# A helical minibinder against the acyl carrier protein of *Pelagicoccus*

The starting design was a 93-residue minibinder that met its target, the acyl carrier protein of *Pelagicoccus*, with its first two helices.

Target: MTSEDILVRIHKILTIDLDLAEGEEIAPDTNLIAEGFLDSINAMRLVSKIESEFDTKIPPRDLVPANFLSEQAMADYLARTLTPS

Starting design: SETLEKGKRLLLLAAYSEIKRAKKEGDREKAIEIAKKYKGQAKDLGEYLVEVEVGKEPNPSPEMVEEVKREVKKLVEKIERILDRVIEKLESQ

The binder's first helix ran from the target's Pro60, across Met44 and Leu63, to Ile33 and Ala34. Its Lys6 formed a salt bridge with the target's Glu51 and a hydrogen bond to the backbone of Ile58, while Tyr48 of its second helix rested on the target's Ile41 and Met44.

Each step made substitutions in the baseline, the best binder up to that point. All structures and changes in binding described here were computed, not measured.

## Tyr48 and the flanks of the interface

The first step combined Y48H and L49K. Tyr48 had covered the target's Ile41 and Met44, and Leu49 had grazed Met44. The pair was predicted to impair binding severely, and no reliable complex emerged. Polar side chains may have suited this greasy patch poorly, although neither substitution could be blamed alone.

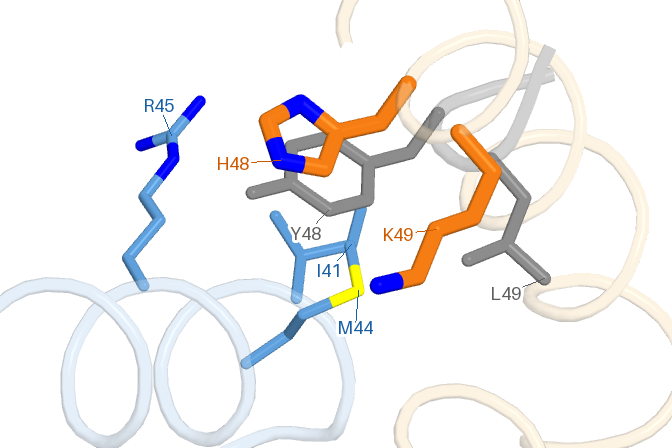
Y48H and L49K beside the target's Ile41, Met44 and Arg45, with old side chains in gray, new ones in orange and target residues in blue. These views use one predicted model apiece and draw its polar contacts as dashes; the description keeps to bonds found in a majority of the models.

Next, Y48F was paired with R21K, at an arginine that lay against the target's Ala34. The predicted affinity was lower. Phe48 kept the tyrosine's contacts and also met the target's Arg45, whereas Lys21 hardly reached Ala34. Either the shorter reach or the missing hydroxyl could have been responsible.

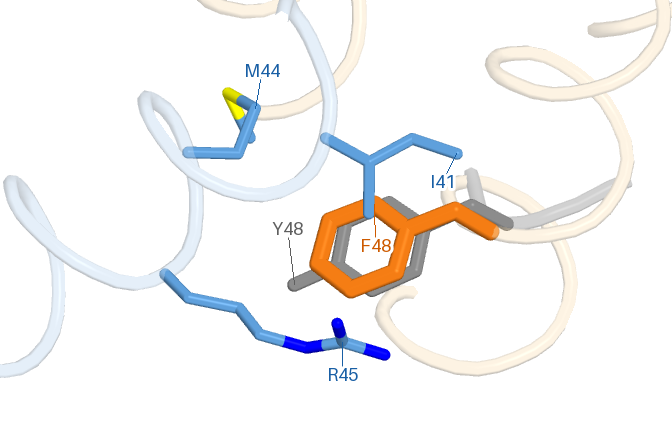
Y48F with the target's Ile41, Met44 and Arg45.

## The face of the first helix

L10Q and L13M altered two leucines together. Leu10 had sat on the target's Ala43, Met44 and Leu63, and Leu13 on Val64, Pro65 and Leu69. Modelled binding fell sharply, and the binder could not be placed with confidence. Burying glutamine's polar amide was a plausible cost, but the methionine may have contributed.

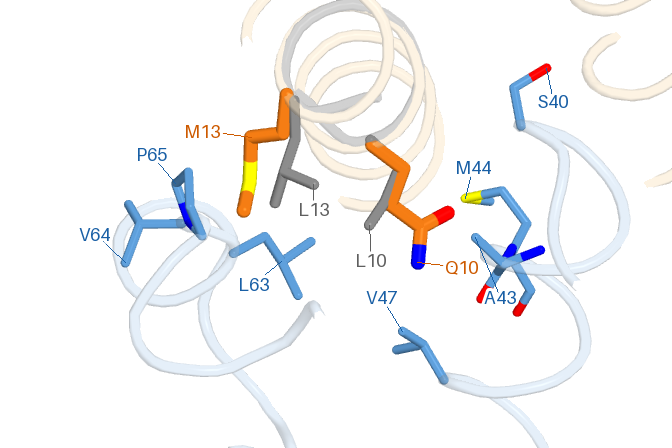
L10Q and L13M, laid onto the earlier design's pose, near the target's Ala43, Met44, Leu63, Val64 and Pro65.

S17F enlarged a serine that touched the target's Leu69. The computed verdict was weaker binding. Phe17 added the target's Pro65 to that contact, and the binder's Leu13 reached Ile33, so the contacts did not explain the loss.

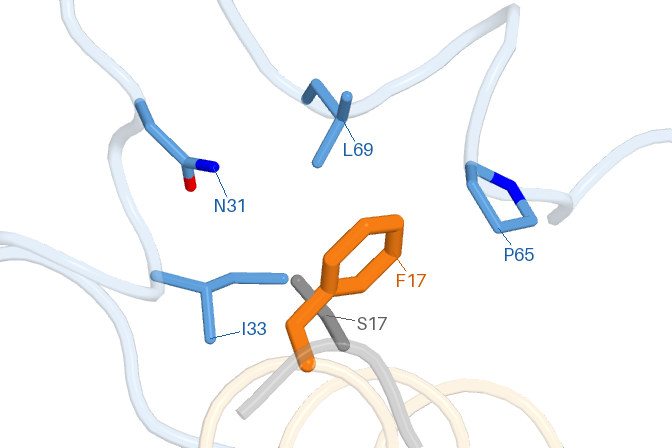
S17F with the target's Asn31, Ile33, Pro65 and Leu69.

G7N added a side chain where glycine had only brushed the target's Met44. It was expected to weaken binding greatly, and no dependable pose was found. The helix may have passed too close to the target to accommodate asparagine.

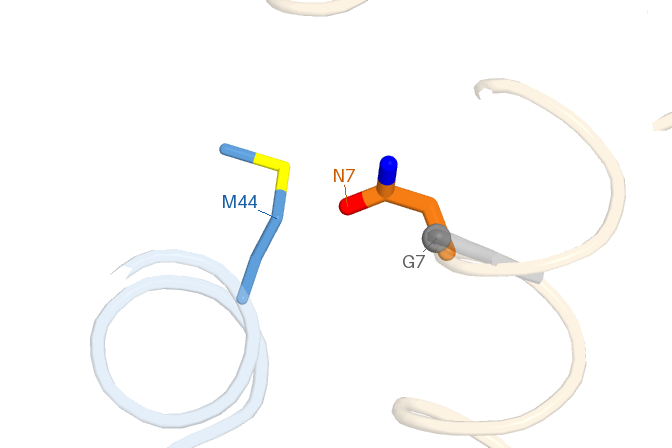
G7N beside the target's Met44.

R9E and A14Y replaced an arginine on the target's Pro60 and an alanine on its Ile33. Afterwards, the expected affinity was much lower. Glu9 nearly lost Pro60, while Tyr14 spread over the target's Ile33, Leu38, Asp39 and Ala43. Charge reversal near an acidic protein and crowding by the ring were both possible causes.

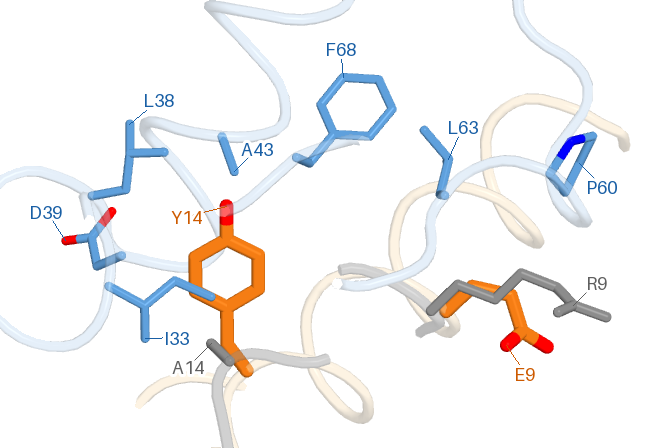
R9E and A14Y with the target's Ile33, Leu38, Asp39, Ala43 and Pro60.

## Position 49 and the target's Met44

L49A shortened the leucine that skimmed the target's Met44. In the model, binding dropped far below the baseline. Ala49 made no lasting contact, although the binder's Leu45 now met Met44. So large a loss from so light a contact suggested that Leu49 also supported the binder's own packing.

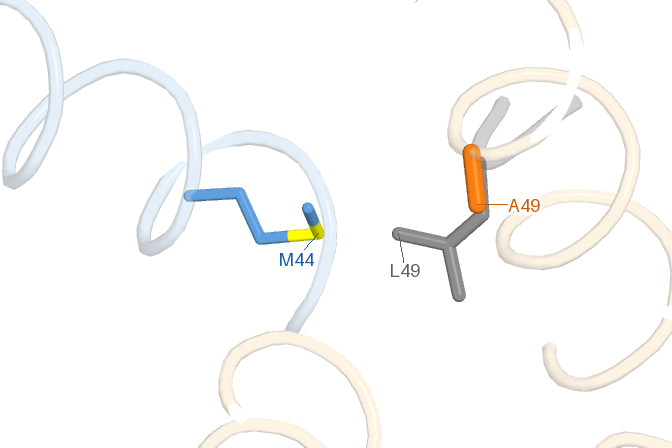
L49A beside the target's Met44.

L49F placed an aromatic ring at the same lightly touching position. The prediction was much poorer binding, with no trustworthy pose. Together with the alanine result, this implied that leucine's size and shape mattered as well as its hydrophobicity.

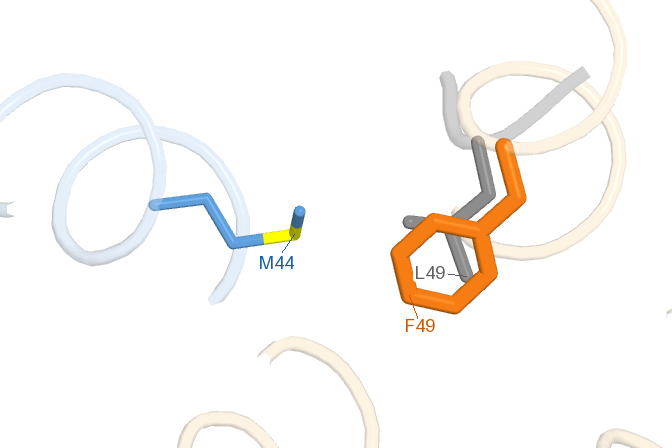
L49F beside the target's Met44.

## The first helix from Arg9 to Ser17

L13K and S17N changed the leucine on the target's Val64, Pro65 and Leu69, and the serine that shared Leu69. They were predicted to damage binding badly, and the complex was left uncertain. A charge on this nonpolar surface was a likely penalty, though asparagine's share was unknown.

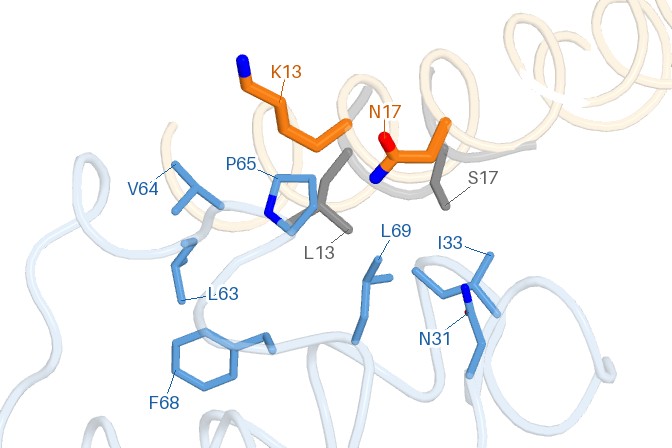
L13K and S17N near the target's Ile33, Val64, Pro65 and Leu69.

A14V modestly enlarged the alanine on the target's Ile33. The predicted affinity was higher, and this design became the baseline. Val14 touched both Ile33 and Asp39 of the target, while the binder's Leu10 gained Val47 and its Ser17 gained Ile33. A compact branched side chain apparently filled spare room without the bulk of tyrosine.

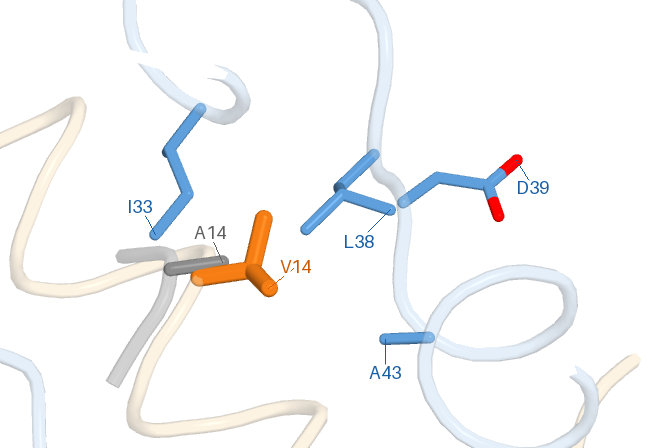
A14V with the target's Ile33, Leu38, Asp39 and Ala43.

R9Y, made with Val14 in place, exchanged the arginine on the target's Pro60 for an aromatic residue. Modelled binding declined. Tyr9 reached the target's Pro60, Arg61 and Leu63, but the binder's Lys6 lost its hydrogen bond to the Ile58 backbone. That bond, or the arginine's charge, may have been worth more than the added packing.

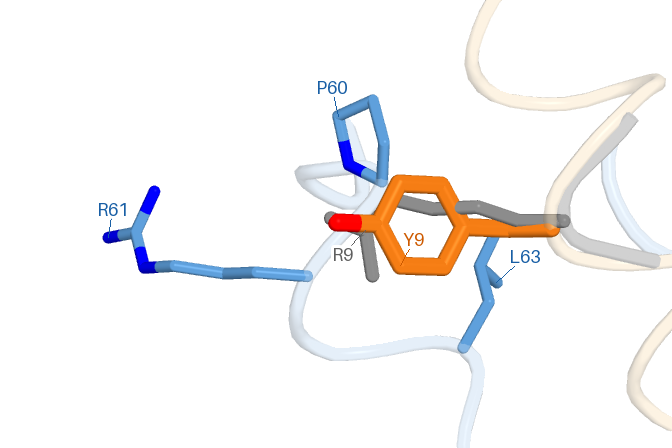
R9Y with the target's Pro60, Arg61 and Leu63.

## Polar groups and packing across both helices

Q41T shortened a glutamine of the second helix that, in this baseline, hydrogen-bonded to the target's Ser40, including its backbone. The computed verdict was far weaker binding. Thr41 scarcely touched Ser40, presumably because its hydroxyl could not span the same distance.

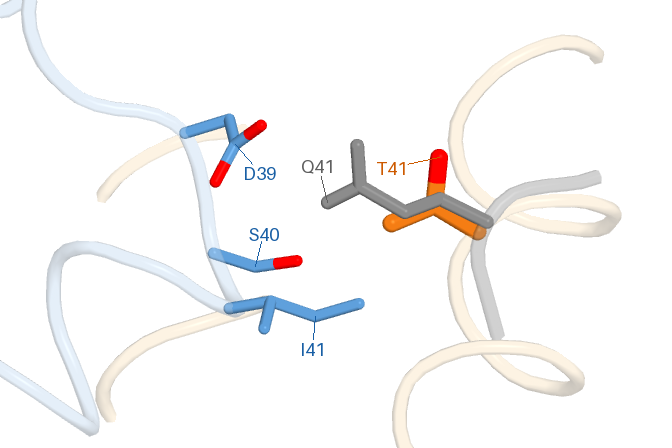
Q41T with the target's Asp39, Ser40 and Ile41.

L13H replaced the leucine that now lay on the target's Val64 and Pro65. It was predicted to reduce binding greatly. His13 kept those contacts and hydrogen-bonded to the target's Leu63 backbone, while the binder's Lys6 gained Met44. The new bond seemingly did not repay the loss of leucine's nonpolar fit.

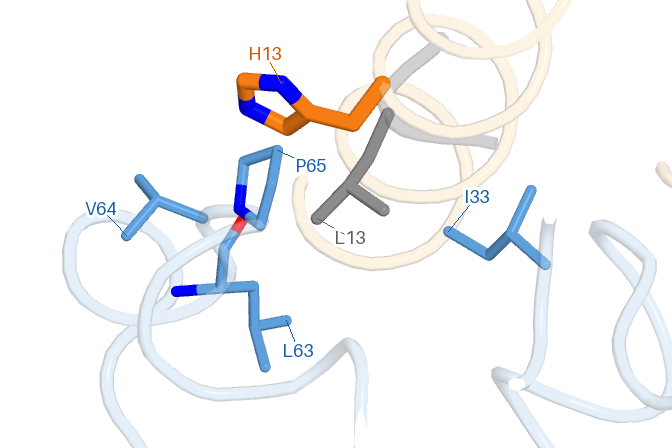
L13H with the target's Ile33, Leu63, Val64 and Pro65.

S17P and Y48W altered the serine now on the target's Ile33 and the tyrosine now on its Ile41, Met44 and Arg45. The expected affinity was then much lower. Pro17 only grazed Ile33 and Pro65, and Trp48 lost Arg45. Proline may have distorted the helix, but its effect could not be separated from that of the larger ring.

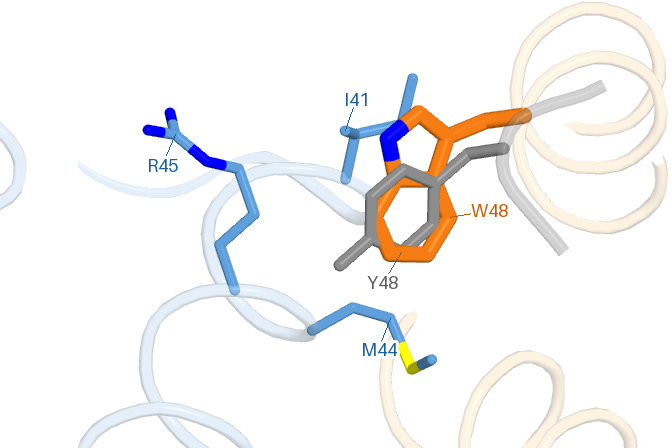
Y48W with the target's Ile41, Met44 and Arg45.

Y48F was then tried alone, removing just the hydroxyl from the ring on the target's Ile41, Met44 and Arg45. In the model, binding fell below the baseline. Phe48 touched the same residues, so the hydroxyl appeared to help in a way the contacts did not reveal.

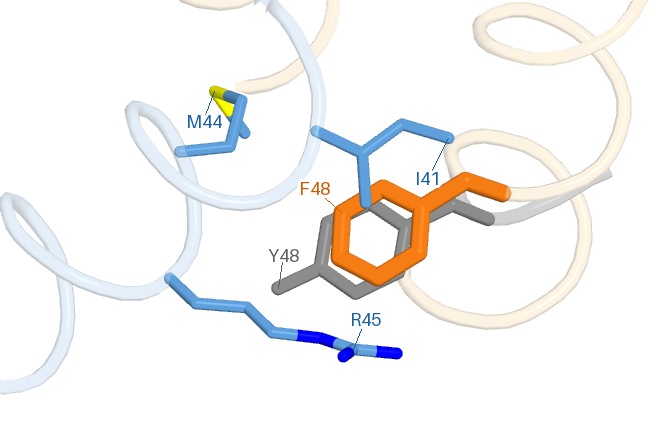
Y48F alone, with the target's Ile41, Met44 and Arg45.

E2D was combined with V52L. Glu2 had touched the target's Pro60 and formed a salt bridge with its Lys57, whereas Val52 had no persistent contact. The prediction was improved binding, and both substitutions were kept. Asp2 retained Pro60 but lost the salt bridge. Leu52 reached the target's Met44, as did the binder's Lys6 and Leu49, and its Leu45 met the target's Ile41. Fuller enclosure of Met44 was a plausible reason, although neither substitution was tested alone.

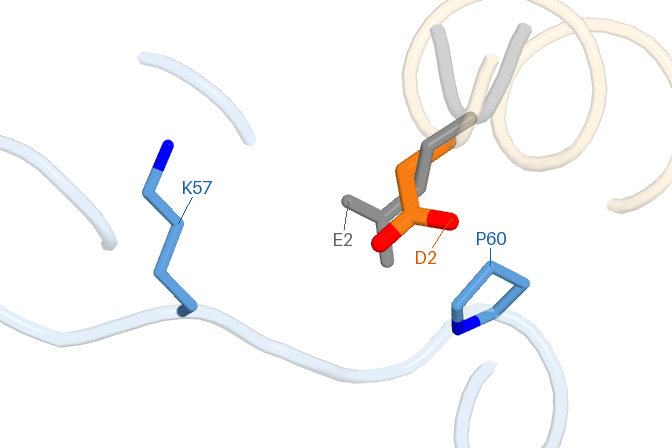
E2D with the target's Lys57 and Pro60.

## The resulting design and the target's preferences

The best design carried E2D, A14V and V52L. It was predicted to bind far better than the starting design, with a confidently modelled interface.

Final design: SDTLEKGKRLLLLVAYSEIKRAKKEGDREKAIEIAKKYKGQAKDLGEYLVELEVGKEPNPSPEMVEEVKREVKKLVEKIERILDRVIEKLESQ

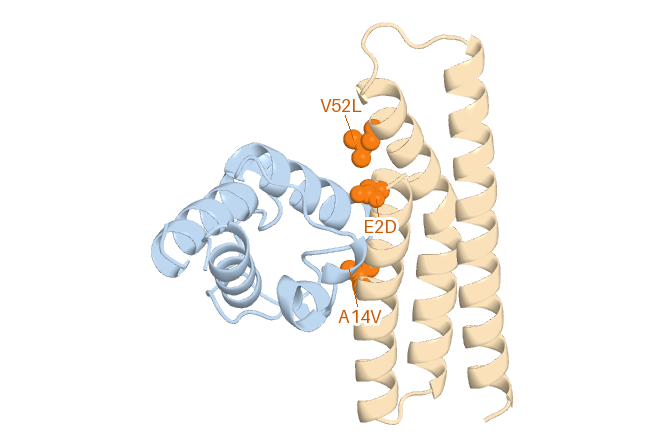
The final complex, with the target in pale blue, the binder in pale orange and side chains that differ from the start as orange spheres.

The predictions favored a close hydrophobic fit around the target's Met44, supplied by the binder's Leu10, Tyr48, Leu49 and Leu52, with glycine at position 7. Tyrosine was preferred to phenylalanine at 48, and leucine to both alanine and phenylalanine at 49. Along the first helix, they favored leucine at 13 against the target's Val64 and Pro65, compact valine at 14 near its Asp39, and a small serine at 17 against its Ile33.

The favored polar residues were long ones: the binder's Gln41 reaching the target's Ser40, and its Arg9 lying on Pro60. Lys6, never varied, kept its links to the target's Glu51 and Ile58 in the best design. The predictions argued against polar groups on the nonpolar patches, against shortening Gln41, and against new aromatic rings on the first helix, even where these touched more of the target.